Target, a Clostridium citrate lyase holo-[acyl-carrier protein] synthase: MNRYWLTNYTYEDYVKDKQKKDHIKGIKEYTPEDILICREERVCEQEKLINFYKKTLVFMRVNYPGVTKNNTITLGIMKFMNKFLMEKLNQYVSYKNFTITAEGPSLTLIVNKDAEETKKITVSIENHHFLGRYVDIDVYDKNNNSLSRGTLGFKPRRCYICSDVAQNCVRSRKHNEQEIKEFIKNKYEDYCRWHRVL

Starting nanobody (VHH): QVQLQESGGGLVQPGGSLRLSCAASGGTSRYYVMSWVRQAPGEGREWVSSIFRATGRIFYADSVKGRFTIARDNVKNTLYLLMDSLKSDDTAVYYCAKREFSILRGSGTHWGQGTQVTVSS

The predicted pose of the binder on its target:
């Protein structure tokens, strides 16, 4: 049984359900255990895809704290970042799957492009796009090896609130979960205002 | 903190068999994947097989399918790789790897020290 039981549920479906308000039945309330099971199943599917295509895999998700991974903020961030990532990689894409599961919205791509060159592109997006700091874009090579910033000589991820190294900031619990959510919400709303004007 | 210790490697003739073991300790999650990965001299790492804890799903690289069997003993917390019909191109250092899934932390992969398998006449 596929535990991605909302795999064909799109952002557009979420928007339609939200607009109807009294008929929001397409999104299940997920438990922490549902998230963990979905992650295990997703990694299984990633290994299967890499073995089938023998090409680079790209996986994008929203970096959002807590257990409620599906909300207007995360789905909206993923809508814009999905579009932007596809503008950079579309000519190389052999496989694309956008899903909304207990893990939140995510995008999986198989791309006909060198994994290290692909990682350079995804790191640039994470660093320089206004919303890029709120997504993680993982890259796997054709042998299922995960590429990291460190192994390619890139600087560590920075905390988007205090500019410290993100690992140090999380380890010290410098920002509580609600503070992080409010910061992301405010930045997302800023982006939406800017995007509408421009 | 996850700790992994491989054993059971050695020198074997073509067509022979070996059983690798990986003793695991220190894990905190019931949701994980364990894998065997090998590295021949001068080569990159090559994924061999994975077993998923919660779903029980098992996957093999095409190069070993039908010859190798991955198994896990939940009581002993030990991962096995049963290798039959060994070929010279199976010669490599074999690593055990474990990736736990957690809501609070990103999943990282923990690696053992490796065990040498040499297939030579």
């Amino acid at each position: 049984m596929n535990r991605y039981w909302l795999t064909n549920y799109t952002y557009e479906d979420y928007v339609k359900d939200k607009q109807k308000k009294d008929h929001i039945k397409g999104i299940k309330e997920y438990t922490p255990e549902d998230i963990l099971i979905c992650r295990e199943e997703r990694v299984c599917e990633q290994e299967k895809l890499i073995n089938f295509y023998k090409k680079t895999l790209v996986f994008m998700r929203v970096n959002y704290p807590g257990v409620t991974k599906n909300n207007t903020i995360t789905l909206g961030i993923m809508k814009f970042m999905n579009k932007f990532l596809m503008e950079k990689l579309n000519q190389y894409v052999s496989y694309k799957n956008f899903t909304i599961t207990a893990e939140g919205p995510s995008l999986t791509l198989i791309v006909n492009k060198d994994a290290e060159e692909t990682k350079k592109i995804t790191v640039s997006i994470e660093n320089h796009h206004f919303l890029g700091r709120y997504v993680d874009i993982d890259v796997y090579d054709k042998n299922n090896n995960s590429l990291s910033r460190g192994t390619l000589g890139f600087k560590p991820r920075r905390c988007y609130i205090c500019s410290d190294v993100a690992q140090n900031c999380v380890r010290s619990r410098k920002h509580n979960e609600q503070e992080i959510k409010e910061f992301i919400k405010n930045k997302y709303e800023d982006y939406c205002r800017w995007h509408r004007v421009l | 903190q996850v700790q992994l210790q491989e054993s059971g490697g050695g020198l074997v003739q073509p067509g022979g068999s070996l059983r690798l073991s990986c003793a695991a300790s220190g894990g905190t999650s019931r949701y994980y994947v364990m894998s065997w990965v090998r590295q021949a001299p001068g080569e990159g790492r090559e994924w061999v097989s994975s077993i998923f804890r919660a779903t029980g799903r098992i996957f093999y690289a095409d190069s070993v399918k039908g010859r190798f069997t991955i198994a896990r003993d939940n009581v002993k917390n030990t991962l096995y790789l049963l290798m039959d019909s060994l070929k010279s191109d199976d010669t490599a250092v074999y690593y055990c790897a474990k990736r736990e899934f957690s809501i609070l932390r990103g999943s990282g992969t923990h690696w053992g020290q490796g065990t040498q398998v040499t297939v030579s006449s």

Residues were numbered sequentially along each chain, not by an antibody scheme. The site centred on a largely helical stretch of the target, from Pro32 to Asn51, where nonpolar Leu36, Ile37, Val43 and Cys44 lay among charged residues such as Glu33, Arg39, Glu40 and Glu47. All three binding loops of the nanobody (CDR1, CDR2 and CDR3) met this surface. All structures and effects on binding came from computation, not experiment. Each mutant was compared with the baseline, the best design up to that point.

## Mutant 1: Y31R and R105Q

Y31R replaced a CDR1 tyrosine that hydrogen-bonded to target Glu33 and rested against Glu33, Leu36 and Ile37. R105Q replaced a CDR3 arginine with no steady partner. When both were introduced, the predicted complex was much weaker. No reliable binding mode emerged, and the pair alone could not show which swap mattered.

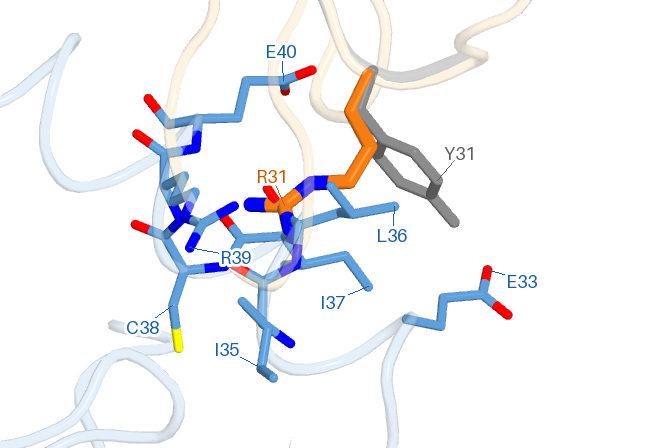
Y31R overlaid on the baseline pose, with the old side chain gray, the new one orange, and target residues including Glu33, Leu36 and Ile37 blue. Dashes in these pictures mark polar contacts in a single prediction; the text goes by what most predictions agree on, which may be fewer bonds.

## Mutant 2: Y31R

Made alone, Y31R removed the same ring from target Glu33, Leu36 and Ile37. The swap greatly reduced predicted affinity. The nanobody again could not be placed reliably, so this change was sufficient for the loss. Although arginine could pair with glutamate, it probably covered the nonpolar patch poorly.

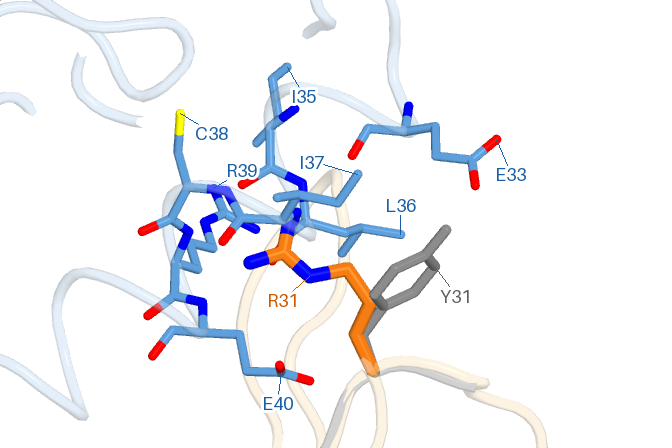
Y31R overlaid on the baseline pose beside target Glu33, Leu36 and Ile37.

## Mutant 3: A54S and R57I

In CDR2, A54S changed a residue whose backbone hydrogen-bonded to target Glu40, while R57I removed contact with target Cys44 and a salt bridge to Glu45. Under these swaps, the modelled interface became much weaker. Its geometry was too uncertain to interpret, and neither swap was tested alone.

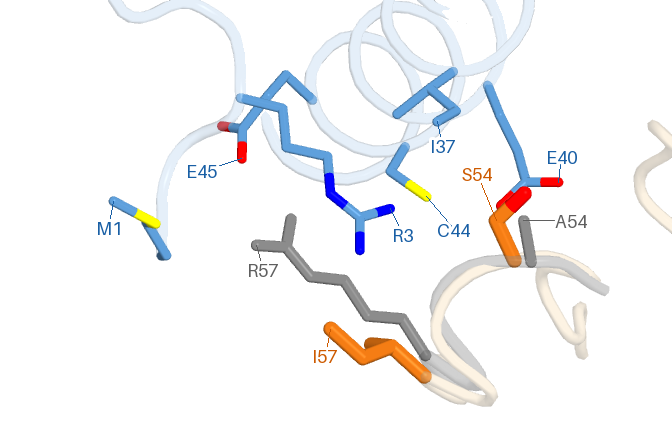
A54S and R57I overlaid on the baseline pose near target Glu40, Cys44 and Glu45.

## Mutant 4: A54Y

A54Y enlarged a residue whose only contact was its backbone bond to target Glu40. With tyrosine introduced, the predicted complex was much tighter, and this mutant became the baseline. Tyr54 kept the bond and reached target Ile37, plausibly burying more nonpolar surface. Other gains may have contributed: the binder's Arg53 backbone bonded to target Glu40, Phe59 met target Glu47, and framework Asp62 formed a salt bridge with target Lys54.

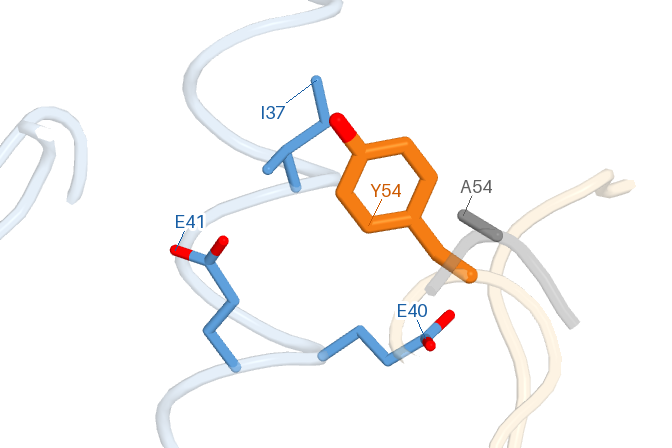
A54Y beside target Ile37, Glu40 and Glu41.

## Mutant 5: F52H and Y54I

F52H altered a CDR2 ring lying across target Glu40, Val43, Cys44 and Glu47, and Y54I replaced the tyrosine against target Ile37. Together they sharply reduced predicted affinity. His52 retained most of its neighbours and hydrogen-bonded to target Glu47, Ile54 leaned on target Glu40 instead of Ile37, and binder Thr55 left target Glu41. Poorer packing at either position could have been responsible.

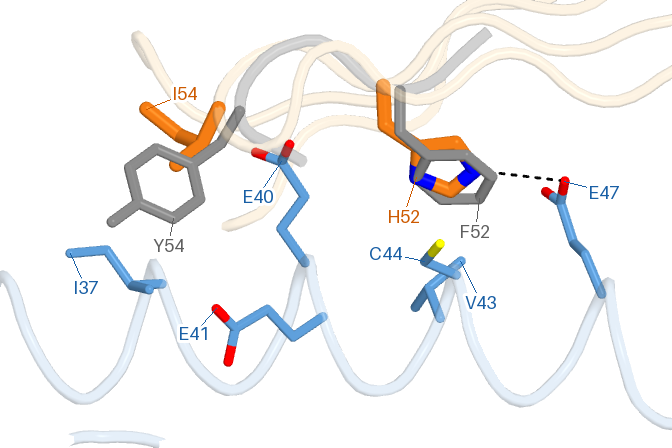
F52H and Y54I among target Ile37, Glu40, Val43, Cys44 and Glu47.

## Mutant 6: S102P

S102P changed a CDR3 serine whose backbone hydrogen-bonded to target Arg39. Under this swap, the computed interface became weaker. The nanobody adopted a different pose, in which Pro102 had no stable partner. Proline lacks an amide hydrogen and restricts the backbone, and either property might have disrupted the bond.

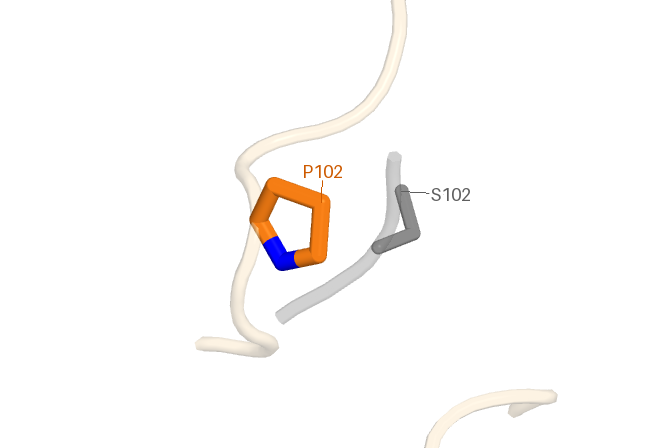
S102P, with the baseline binder overlaid on the mutant's pose.

## Mutant 7: F52L

F52L removed the ring spanning target Glu40, Val43, Cys44 and Glu47. When leucine was introduced, the predicted complex was weaker. Leu52 touched target Glu40, Glu41 and Cys44 in a shifted pose. Binder Val33 and Trp47 gained contacts, but binder Tyr31, Ser50 and Arg53 lost hydrogen bonds. The flat ring therefore seemed to seat the loops in a way that hydrophobicity alone could not.

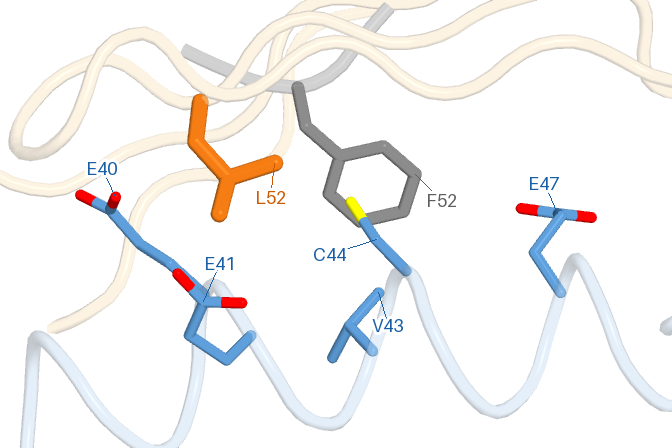
F52L beside target Glu40, Glu41, Val43, Cys44 and Glu47.

## Mutant 8: Y54I

Y54I alone replaced the tyrosine that touched target Ile37 and bonded through its backbone to Glu40. The swap greatly reduced computed affinity, so mutant 5 offered no clear verdict on histidine. Ile54 kept both interactions, leaving the loss unexplained locally. Farther away, binder Phe59 parted from target Glu47 and binder Asp62 from target Lys54, suggesting a subtly poorer fit.

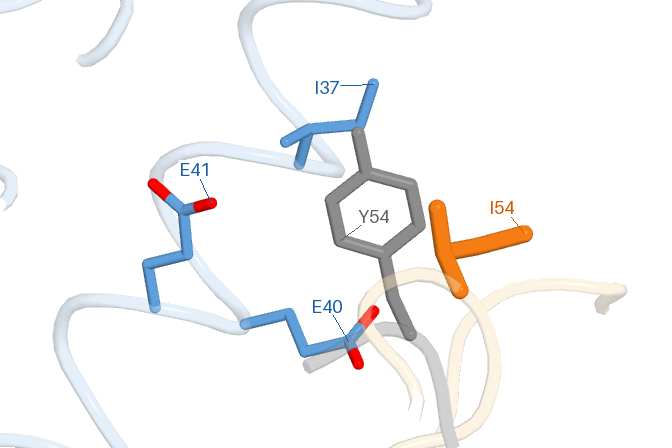
Y54I beside target Ile37, Glu40 and Glu41.

## Mutant 9: R57L and R105T

R57L replaced an arginine resting on target Cys44. R105T replaced one that, in this baseline, formed a salt bridge with target Asp136 near the like-charged target Arg157. Under the pair, the predicted interface became much weaker. No dependable pose was obtained, and the loss of either long, charged side chain might have mattered.

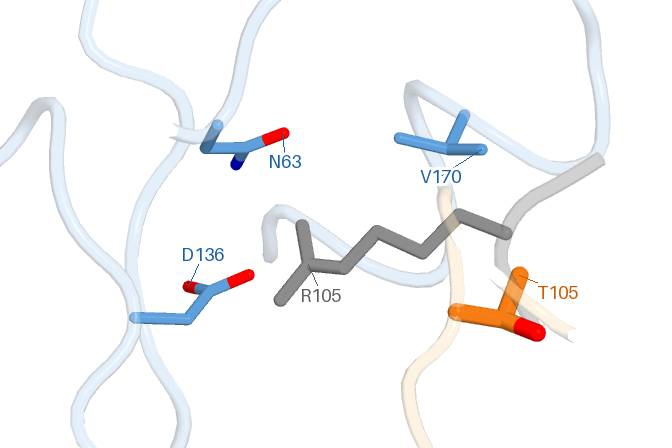
R105T overlaid on the baseline pose near target Asn63, Asp136 and Val170.

## Mutant 10: F101M and L104E

In CDR3, F101M replaced a ring against target Arg39, Glu40 and Val43, and L104E replaced a leucine without a steady contact. When both were introduced, the predicted complex was tighter, and they joined Tyr54 in the baseline. Met101 kept the same neighbours. Glu104 formed a salt bridge with target Lys69 and hydrogen-bonded to the backbone of target Gly66, despite lying near target Glu177. Binder Ile103 also gained contact with target Ile35 and a backbone bond to Lys69. This attachment to a target loop offered a plausible explanation, but the two swaps were not separated.

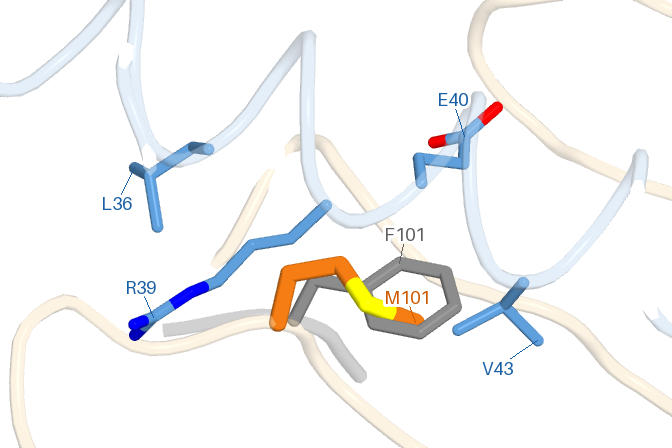
F101M among target Leu36, Arg39, Glu40 and Val43.

## Mutant 11: Y54A and T55S

Y54A and T55S shortened side chains touching target Ile37 and Glu41, respectively. The pair was roughly neutral for predicted affinity and was not retained. Both residues lost those contacts but kept their backbone bonds to target Glu40, while binder Arg53 lost its own. Given the earlier benefit of tyrosine, the contacts did not explain this tolerance. The altered CDR3 or Ser55 may have made the ring less important.

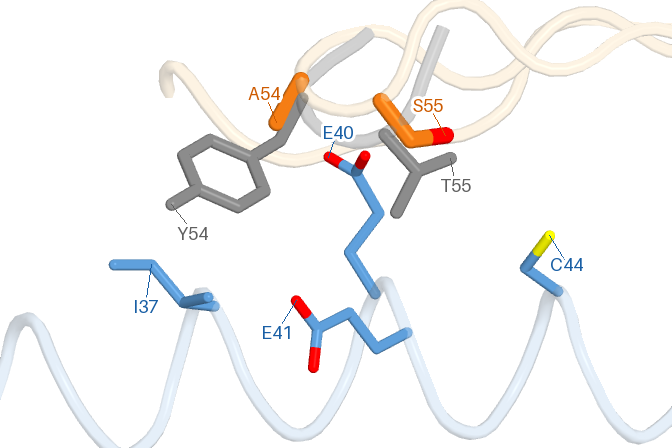
Y54A and T55S near target Ile37, Glu40, Glu41 and Cys44.

## Mutant 12: Y31H

Y31H put a smaller, more polar ring where tyrosine met target Glu33, Leu36 and Ile37. Under this swap, the modelled interface became much weaker. His31 held no steady contact, and the pose shifted. Framework contacts rearranged, binder Arg30 lost its salt bridge to target Glu33, and binder Tyr32 lost its backbone bond to target Glu40. Like arginine, histidine apparently could not combine tyrosine's nonpolar coverage with its hydrogen bond.

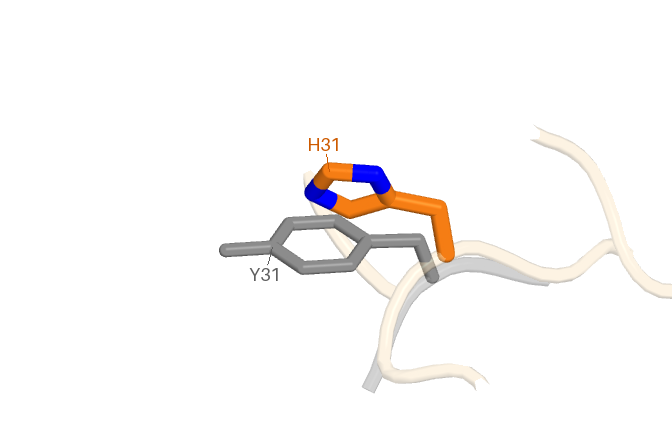
Y31H, with the baseline binder overlaid on the mutant's pose.

## Mutant 13: R53G

R53G removed the side chain of a residue bonded through its backbone to target Glu40. With glycine introduced, the predicted complex was about as tight, and the baseline stood. Gly53 only grazed target Glu40, and binder Thr55 lost contact with target Glu41, suggesting that both interactions were dispensable here.

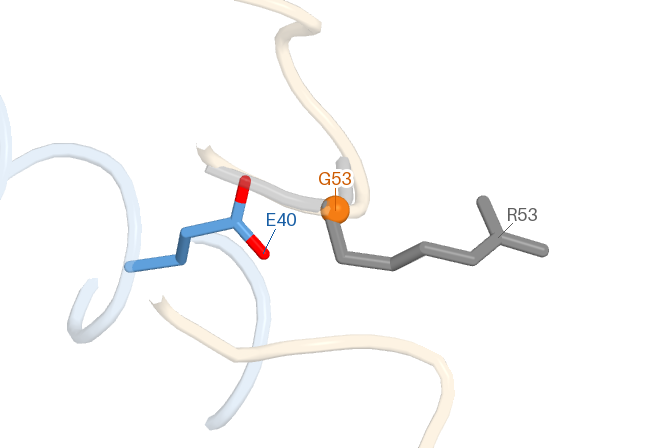
R53G beside target Glu40.

## Mutant 14: Y32K and F59W

Y32K changed a CDR1 residue whose backbone bonded to target Glu40, and F59W enlarged a CDR2 ring against target Cys44, Glu47 and Lys48. The swaps greatly reduced predicted affinity. No trustworthy arrangement of the complex resulted. Lysine might have unsettled CDR1, or tryptophan might have crowded the helix.

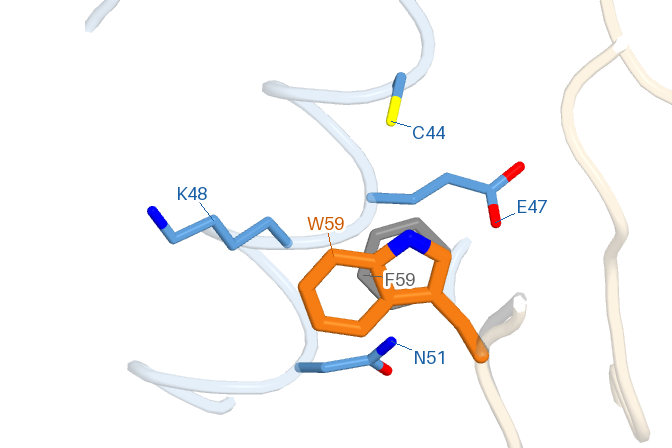
F59W overlaid on the baseline pose near target Cys44, Glu47, Lys48 and Asn51.

## Mutant 15: R53G and T55S

R53G and T55S changed two residues with backbone bonds to target Glu40, the threonine also touching Glu41. Under these swaps, the computed interface became neither appreciably stronger nor weaker, and neither was kept. Ser55 preserved its bond, Gly53 made only marginal contact, and binder Arg57 approached the like-charged target Lys48. Neither original side chain appeared essential.

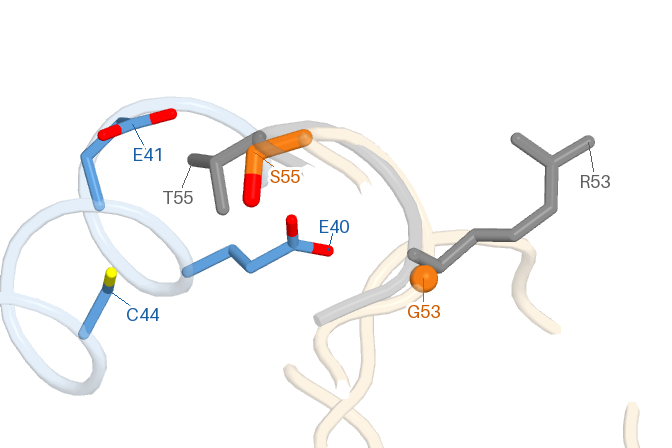
R53G and T55S near target Glu40, Glu41 and Cys44.

## Mutant 16: Y32R and T55F

Y32R and T55F also changed residues whose backbones bonded to target Glu40, with the phenylalanine replacing the threonine against Glu41. When both were introduced, the predicted complex was much weaker. The binding mode could not be established. Added charge at binder position 32 or bulk at 55 may have distorted the loops around target Glu40.

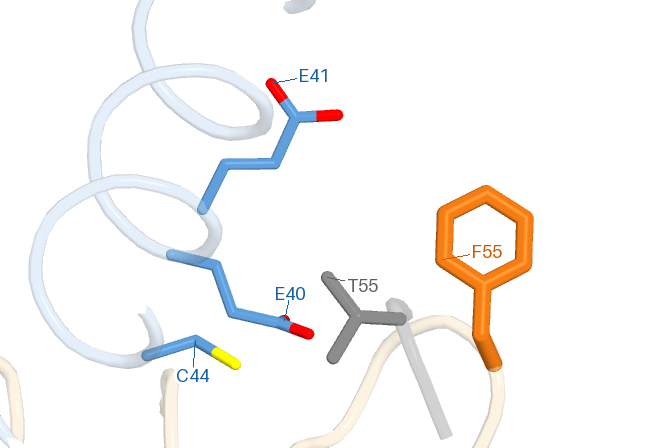
T55F overlaid on the baseline pose near target Glu40, Glu41 and Cys44.

## What the predictions favored

The best design carried A54Y, F101M and L104E and was predicted to bind much more tightly than the starting nanobody, through a confidently modelled interface.

Final sequence: QVQLQESGGGLVQPGGSLRLSCAASGGTSRYYVMSWVRQAPGEGREWVSSIFRYTGRIFYADSVKGRFTIARDNVKNTLYLLMDSLKSDDTAVYYCAKREMSIERGSGTHWGQGTQVTVSS

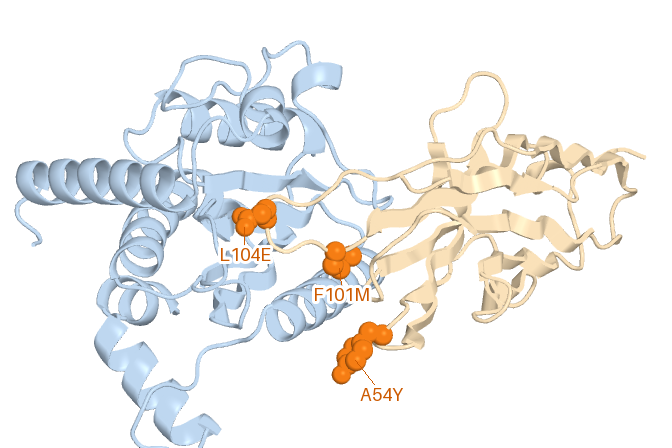
The final complex, with the target pale blue, the binder pale orange, and the side chains changed by A54Y, F101M and L104E as orange spheres.

The predictions favored aromatic side chains against the target's helical surface. Binder Tyr31, over target Leu36 and Ile37, tolerated neither arginine nor histidine, and binder Phe52, over target Val43 and Cys44, outperformed leucine. At binder position 54, tyrosine far surpassed alanine and isoleucine with the original CDR3, although alanine was tolerated alongside Ser55 once CDR3 had changed.

Polar contacts complemented this packing. The CDR1 and CDR2 backbones converged on target Glu40, accepting glycine at position 53 and serine at 55. In CDR3, the predictions favored keeping the Ser102 backbone bond to target Arg39 and avoiding proline there. They also favored flexible, nonpolar Met101 together with acidic Glu104, which reached target Lys69.

The combinations A54S with R57I, R57L with R105T, Y32K with F59W, and Y32R with T55F were all strongly disfavored. Although individual responsibility remained unresolved, the cautious reading was to retain the binder's Tyr32, Arg57, Phe59 and Arg105 and to keep position 55 small.